Side-chain substitutions in a minibinder against molybdopterin synthase

How can a small protein cover a surface where oily groups, charges and exposed backbone lie side by side? This site on the bacterial molybdopterin synthase catalytic subunit has all three, and any polar group that a binder buries needs a partner to replace the water it loses.

Target sequence: MRPYHQNETGDVYQIVQDAIQLDKLARQVSQPEDGAIVTFAGIVRNNTQGRRTLYLEYEGYETMALRKMSEIGATIKQKWAVNQVGIVHRLGRLEIGETSVGIVITSAHRRIAFEACHFAIDTLKKIVPIWKKEFFEDGEVWIEGDFTQLPTS

Starting binder: MVERFPGFTLLYGGHSAIILPDGERINISNIDPEIAKEVLREPVPDADPASRERAFEIIDRVL

The two are predicted to dock like this:
Amino acid sequence: MRPYHQNETGDVYQIVQDAIQLDKLARQVSQPEDGAIVTFAGIVRNNTQGRRTLYLEYEGYETMALRKMSEIGATIKQKWAVNQVGIVHRLGRLEIGETSVGIVITSAHRRIAFEACHFAIDTLKKIVPIWKKEFFEDGEVWIEGDFTQLPTS
Amino acid sequence: MVERFPGFTLLYGGHSAIILPDGERINISNIDPEIAKEVLREPVPDADPASRERAFEIIDRVL
Repeated sequence: MRPYHQNETGDVYQIVQDAIQLDKLARQVSQPEDGAIVTFAGIVRNNTQGRRTLYLEYEGYETMALRKMSEIGATIKQKWAVNQVGIVHRLGRLEIGETSVGIVITSAHRRIAFEACHFAIDTLKKIVPIWKKEFFEDGEVWIEGDFTQLPTS
Repeated sequence: MVERFPGFTLLYGGHSAIILPDGERINISNIDPEIAKEVLREPVPDADPASRERAFEIIDRVL
């Protein structure tokens, strides 16, 4: 089963509501000439700044988010001789330990795959309009980028 | 701070967001200012160029 849609260059850029299958994404985009696969998984942690997290909700401006994800992939291929790129972001409610974002870079050799993957997640956090709402055990809610909603000790 | 424009509202000064006429809230606090401006370039029914330029000036100043 191929759970993701590969575009004309064999790459994947998707927003999903269901659990990310990072291992299947990696297998789907890999090619016989690849000698390295580097993956990144953004995983929901059980705390933020000392507060216990119940769950997250991810929201996004989806059409622009998809465009920016594909732009990241295009930039990667201009900068590095990698083979395939996969970027999948999940929206909606996520429980502790679930994957919010999966990135796969495949290439002949490992160094450029690591470099490209690091660039991918750093750039994604800057230009892709996807954000989280964090629901804490004490009943407070925080929106990413807004520290004025959290009480200070 | 809240600044109301024809076709959208801009929140800034702590939590930054664009509120569309249907009530959709697009958070711009976590992204680059140029991307926040791209959100304002997307079609909105009542947005006009002067309102966008005013909002761009605010975004450049506070983000």

All structures and binding outcomes here come from computation, and none has been measured. Each mutant is made from and compared with the parent sequence, meaning the best design so far. Substituted residues always belong to the binder, and every residue named from Tyr61 upward belongs to the target.

1. Glu42, in the binder's first helix, touches target Met64 and forms a salt bridge with Arg67. What does alanine in its place do?

Prediction: Computed binding goes down, and the model cannot place the binder reliably. Alanine is probably too short and nonpolar to engage Arg67.

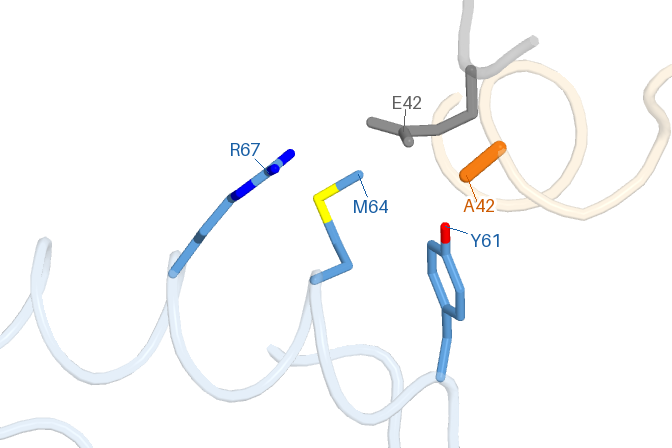
Alanine (new, orange) in place of Glu42 (old, gray), with target Tyr61, Met64 and Arg67 in blue. In every panel, a dashed line is a polar contact in that particular model; the discussion ignores those that don't recur across predictions.

2. On the same helix, Ile35 rests against Lys68 and Ile127, and Val39 against Met64. What follows from leucine in place of Ile35 and alanine in place of Val39?

Prediction: The pair is predicted to be harmful, leaving no dependable complex. Altered nonpolar packing may be responsible, but the two effects cannot be separated.

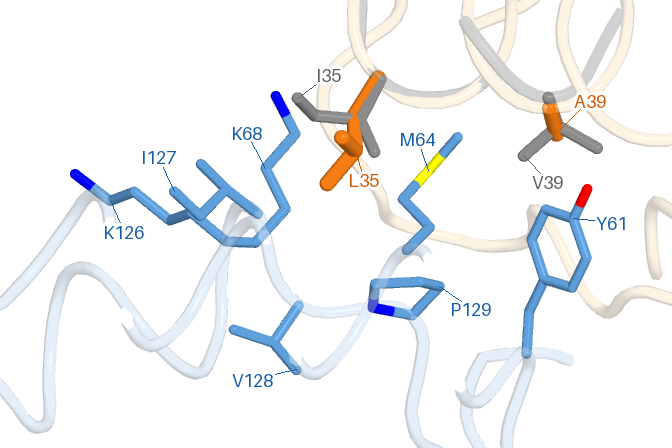
Leu35 and Ala39 overlaid on the parent's pose, near target Met64, Lys68 and Ile127.

3. Asn27, in the fourth strand, lies against Trp131 and hydrogen-bonds to the backbone of Glu144. How does serine fare in its place?

Prediction: Predicted binding is reduced, and the binder's position becomes uncertain. Serine is polar too, but may be too short to reach that backbone.

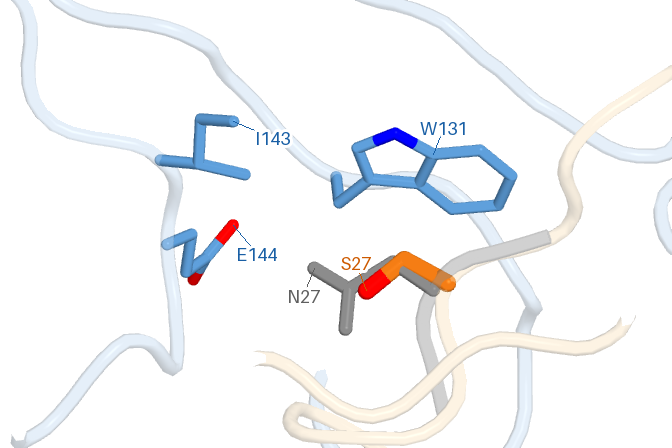
Serine in place of Asn27, beside target Trp131, Ile143 and Glu144.

4. Helix residues Glu38 and Val39 both touch Met64, and Glu38 pairs with Lys68. What about glutamine in place of Glu38 and leucine in place of Val39?

Prediction: This mutant is less likely to bind, by the model, and no clear arrangement emerges. Glutamine lacks the charge for a salt bridge, while leucine may crowd Met64.

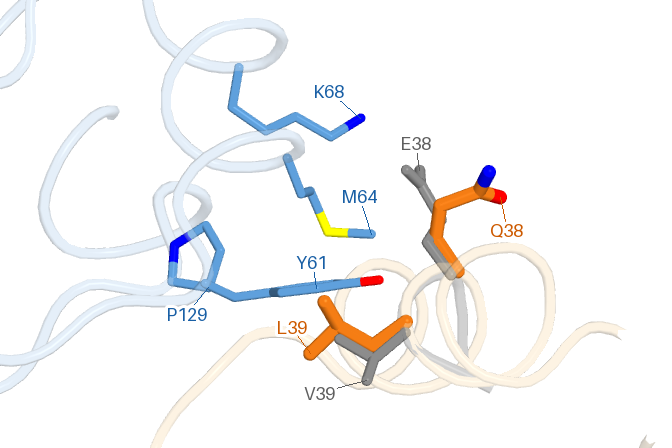
Gln38 and Leu39 overlaid on the parent's pose, near target Met64 and Lys68.

5. Can valine in place of Glu42 stand in for its contacts with Met64 and Arg67?

Prediction: The substitution is predicted to be harmful, with no trustworthy placement. Like alanine, valine offers Arg67 no polar partner, which suggests that a little nonpolar bulk is insufficient.

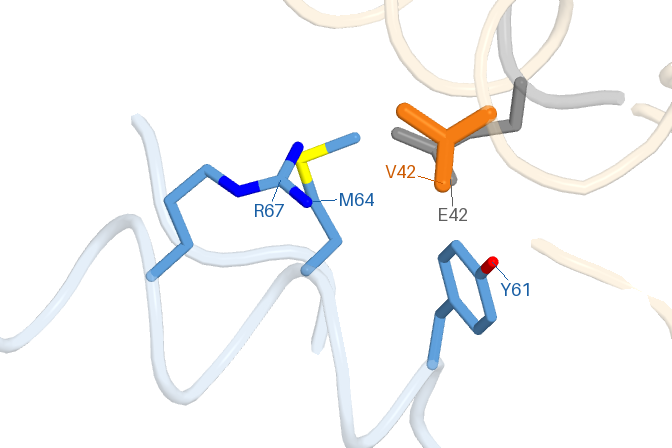
Valine in place of Glu42, with target Tyr61, Met64 and Arg67.

6. In the loop before the helix, Ile31 touches Lys126 and Pro129, while Asp32 touches Lys126 and bonds to it backbone to backbone. What happens with leucine in place of each, plus tyrosine in place of Glu42, the partner of Arg67?

Prediction: The modelled interface improves, and all three substitutions enter the parent sequence. Leu31 meets Ile127 and Pro129, Leu32 keeps the backbone bond, and Tyr42 lies against Arg67 and hydrogen-bonds to it, although Glu38 leaves Met64. A more oily loop may suit this patch, but no single substitution can claim the gain.

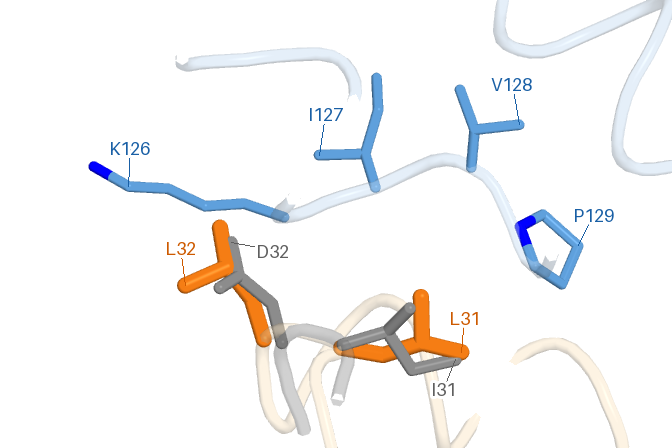
Leucines in place of Ile31 and Asp32, with target Lys126, Ile127 and Pro129.

7. Val39 touches Met64, and Tyr42 bonds to Arg67. What comes of alanine in place of Val39 and glutamate in place of Tyr42?

Prediction: Computed binding goes up, and both are carried forward. Ala39 still reaches Met64, while Glu42 restores the salt bridge and touches Tyr61. Binder His15 and Ser29 gain hydrogen bonds to Asp146 and Glu144 respectively, though some packing elsewhere is lost. Charge pairing, a closer-fitting helix or both could explain the result.

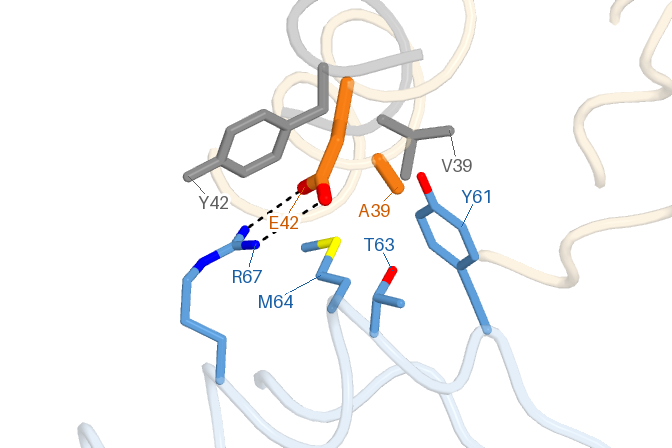
Glutamate in place of Tyr42 and alanine in place of Val39, with target Tyr61, Met64 and Arg67.

8. Loop residue Ser29 now bonds to the Glu144 backbone, and Ala39 touches Met64. What is the effect of leucine in place of Ser29 and phenylalanine in place of Ala39?

Prediction: Predicted binding is greatly reduced, and the model settles on no reliable complex. Leucine lacks serine's hydroxyl, and either larger side chain could obstruct close approach.

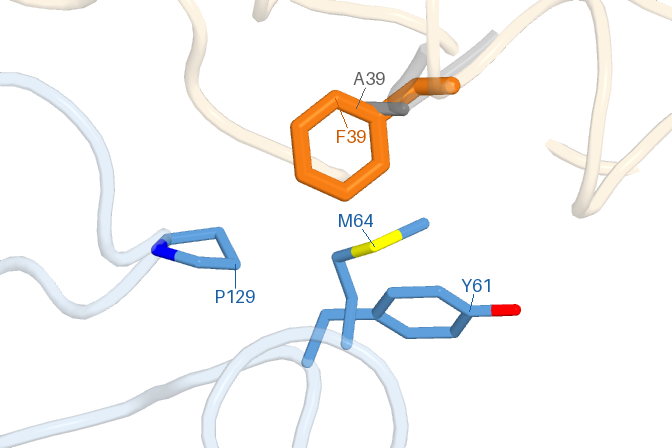
Phenylalanine in place of Ala39, with target Tyr61, Met64 and Pro129.

9. Pro43, in the first helix, sits against Tyr61. What does leucine in its place do?

Prediction: Predicted binding is greatly improved, and Leu43 joins the parent sequence. It keeps the Tyr61 contact, Glu42 gains a hydrogen bond to Tyr61, and Ser29 touches Gly145 again, although the recent His15 and Ser29 hydrogen bonds disappear. Leucine probably suits the helix better than proline while giving the aromatic ring a nonpolar neighbour.

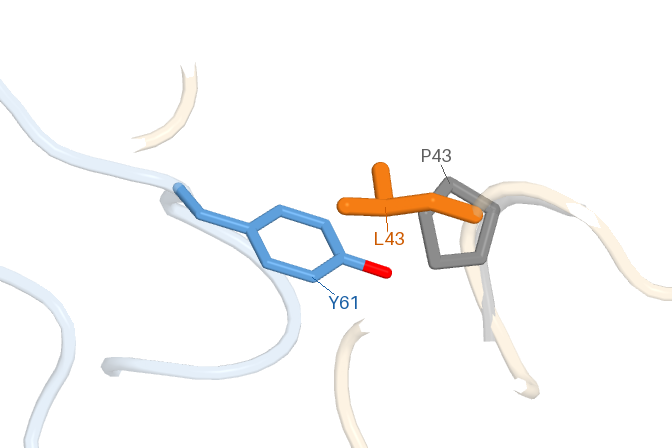
Leucine in place of Pro43, beside target Tyr61.

10. Asn27 contacts Trp131 and the Glu144 backbone, and Ile35 touches Ile127. How does the binder fare with valine in place of Asn27 and phenylalanine in place of Ile35?

Prediction: The modelled interface deteriorates sharply. Phe35 adds contact with Lys68, but Val27 keeps only Trp131, and binder Asn30 also lets go of Glu144. Losing the hold on that target loop is a plausible cause.

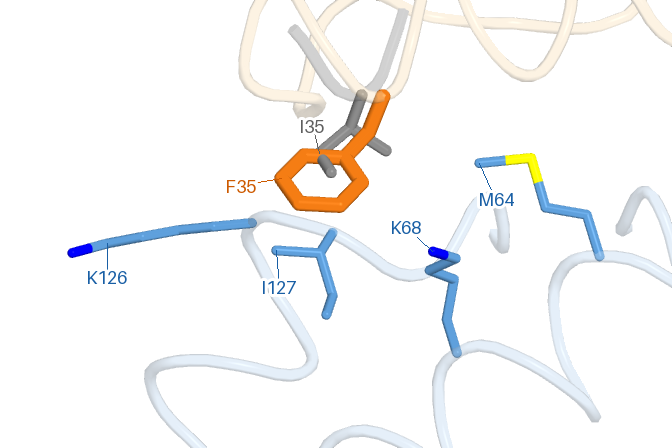
Phenylalanine in place of Ile35, with target Lys68 and Ile127.

11. Loop residue His15 touches Ile143, Gly145 and Asp146; strand residue Ile26 touches Tyr61 and Trp131; Glu38 now meets Met64 and pairs with Arg67 and Lys68. What about tyrosine in place of His15 and tryptophan in place of both Ile26 and Glu38?

Prediction: Computed binding goes down steeply. The binder sits differently, with Tyr15 lacking a steady partner, Trp26 against Thr63, Met64 and Arg67, and Trp38 reaching as far as Pro129 and Phe147. The larger rings may not fit the original arrangement, and the Glu38 salt bridges are gone.

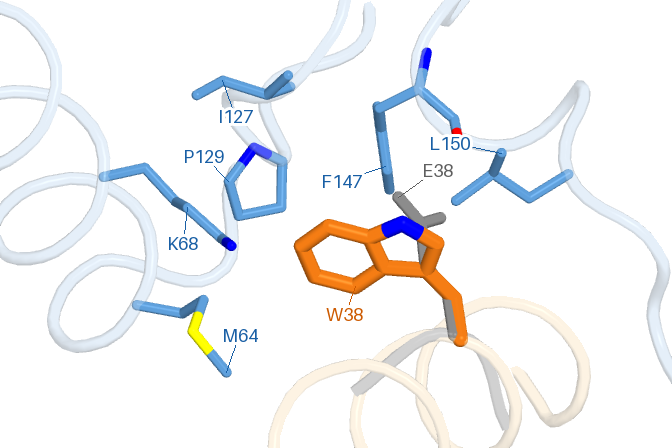
Tryptophan in place of Glu38, with the parent overlaid on the new pose, near target Met64, Lys68, Pro129 and Phe147.

12. Asn30 bonds to Glu144, Leu32 to the Lys126 backbone, and Glu38 pairs with Arg67 and Lys68. What follows from isoleucine in place of Asn30, proline in place of Leu32 and lysine in place of Glu38?

Prediction: The set is predicted to be very harmful, with no convincing bound structure. Each could contribute: isoleucine's side chain cannot hydrogen-bond, proline has no backbone NH, and lysine would face positive charges.

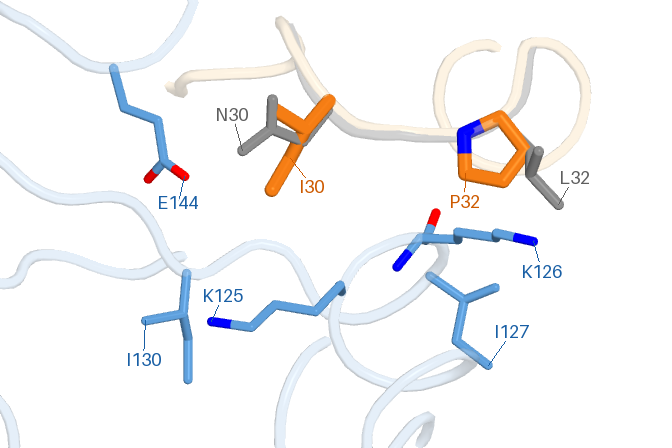
Ile30 and Pro32 overlaid on the parent's pose, near target Lys126 and Glu144.

13. Loop residue Asn30 both touches and hydrogen-bonds to Glu144. What does serine in its place do?

Prediction: Predicted binding is essentially unchanged, and the parent sequence stays. Ser30 keeps the hydrogen bond and Ser29 gains one to the Glu144 backbone, perhaps offsetting the lost packing.

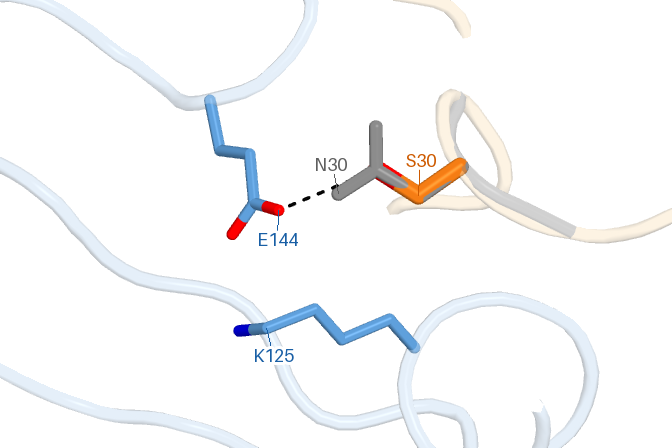
Serine in place of Asn30, with target Lys125 and Glu144.

14. Loop residue Gly14 only grazes Gly145, Asp146 and Thr148, while Asn27 engages Trp131 and Glu144. What happens with valine in place of Gly14 and methionine in place of Asn27?

Prediction: The modelled interface deteriorates. Val14 stays peripheral, and Met27 touches Trp131 and Ile143 but loses the backbone bond. His15, Ser29 and Asn30 also lose packing on that target loop, so nonpolar contact may be a poor trade here.

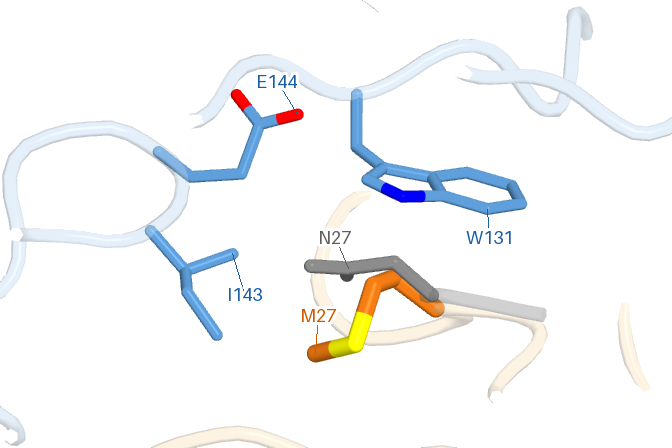
Methionine in place of Asn27, with target Trp131, Ile143 and Glu144.

15. Ala39 rests on Met64. What does phenylalanine in its place do on its own?

Prediction: The mutant is far less likely to bind, by the model. Phe39 reaches Met64 and Pro129, and Ile35 and Glu42 gain contacts, but Ile26 loses Tyr61, Leu31 loses Pro129 and Glu38 loses Met64. The ring seems to wedge its neighbours away from their partners.

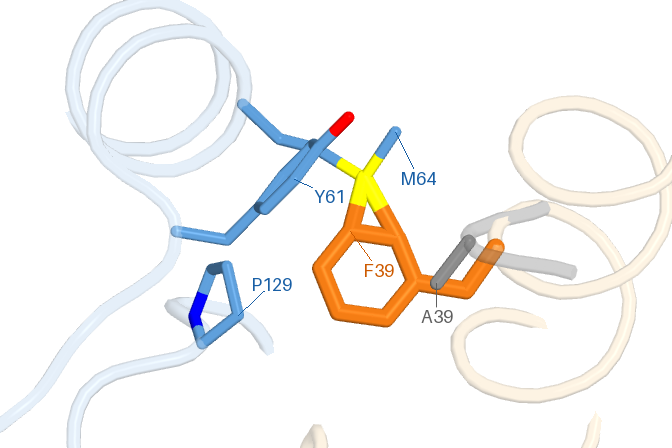
Phenylalanine in place of Ala39, among target Tyr61, Met64 and Pro129.

16. Ser29 touches Gly145, and Asn30 bonds to Glu144. What comes of tyrosine in place of Ser29 and serine in place of Asn30?

Prediction: Computed binding goes down markedly. Tyr29 spreads over Glu144, Gly145 and Phe147, while Ser30 bonds to the Lys125 backbone instead of Glu144. Since Ser30 alone is predicted to be harmless, tyrosine's bulk is the likelier cause.

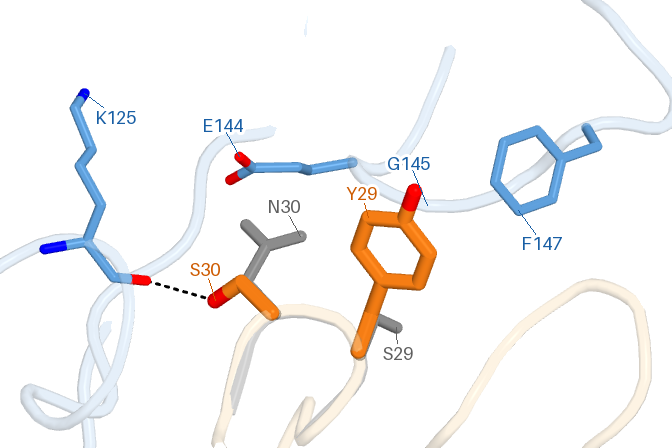
Tyrosine in place of Ser29 and serine in place of Asn30, with target Lys125, Glu144, Gly145 and Phe147.

17. Along the helix, Ile35 touches Ile127 and Leu43 touches Tyr61. What about leucine in place of Ile35 and glutamine in place of Leu43?

Prediction: Predicted binding is strongly reduced, and the binder's placement is unreliable. Polar glutamine may cover Tyr61 poorly, and leucine's different branching may fit Ile127 less well.

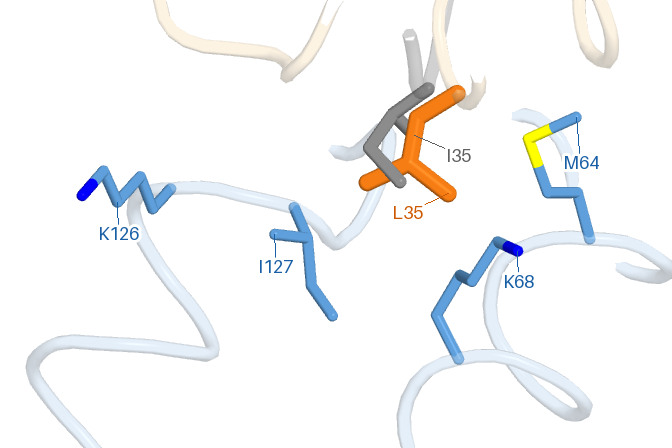
Leucine in place of Ile35, with target Met64, Lys68 and Ile127.

18. Leu32 lies against Lys126 and bonds to its backbone. How does isoleucine fare in its place?

Prediction: The substitution is predicted to be harmless, with no clear gain, and is not carried forward. Ile32 keeps both interactions and also touches Ile127. A bond between backbones probably depends little on which isomer is present.

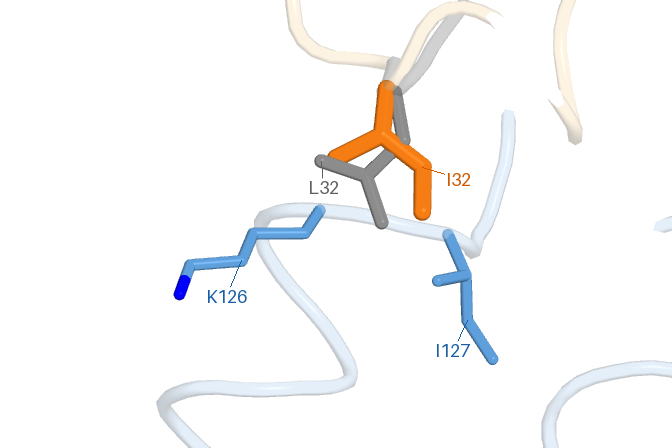
Isoleucine in place of Leu32, with target Lys126 and Ile127.

19. Ile26 touches Tyr61 and Trp131, Asn30 bonds to Glu144, and Ile35 touches Ile127. What follows from tryptophan in place of Ile26, arginine in place of Asn30 and valine in place of Ile35?

Prediction: The combination is predicted to be very harmful. All three keep their partners, and Arg30 forms a salt bridge with Glu144, so the contacts do not explain the result.

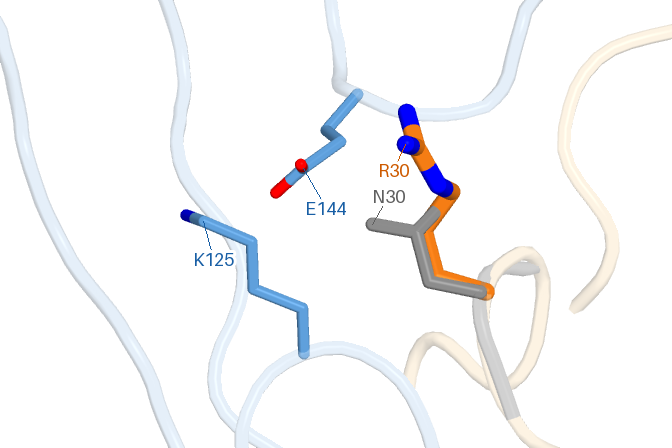
Arginine in place of Asn30, with target Lys125 and Glu144.

The best design overall is mutant 9, whose predicted binding is greatly improved over the start. It carries leucine in place of Ile31, Asp32 and Pro43, and alanine in place of Val39, and its interface is modelled with confidence.

Final binder: MVERFPGFTLLYGGHSAIILPDGERINISNLLPEIAKEALRELVPDADPASRERAFEIIDRVL

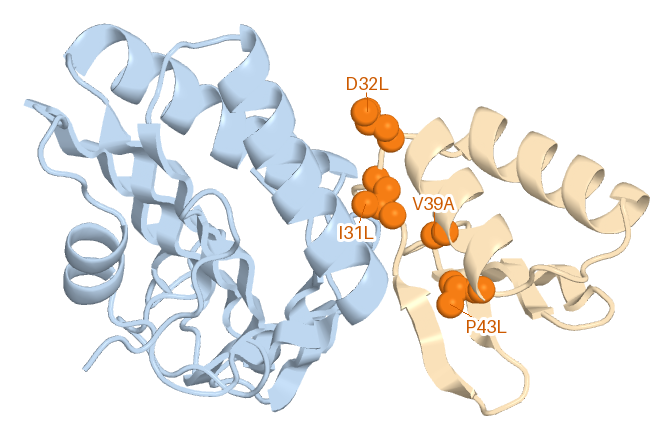
The final complex, with the target pale blue, the binder pale orange and side chains that differ from the start as orange spheres.

For this target, the predictions favor aliphatic side chains on the nonpolar patches: binder Ile26 against Tyr61 and Trp131, Leu31 and Ile35 around Ile127, and Leu43 against Tyr61, the one gain traced to a single substitution. They favor a small residue at position 39 beside Met64, flanked by glutamates at 38 and 42 facing the positive patch of Arg67 and Lys68. Along the target loop around Glu144, they favor keeping His15, Asn27 and a small Ser29, with asparagine or serine at 30. Position 32 bonds to Lys126 through its backbone and accepts leucine or isoleucine.

The predictions disfavor phenylalanine at 39, small nonpolar residues at 42, replacement of Asn27 and probably bulk at 29. Removing the negative charge at 38 or reshaping Ile26 or Ile35 also looks unfavorable, though that evidence comes only from combined substitutions.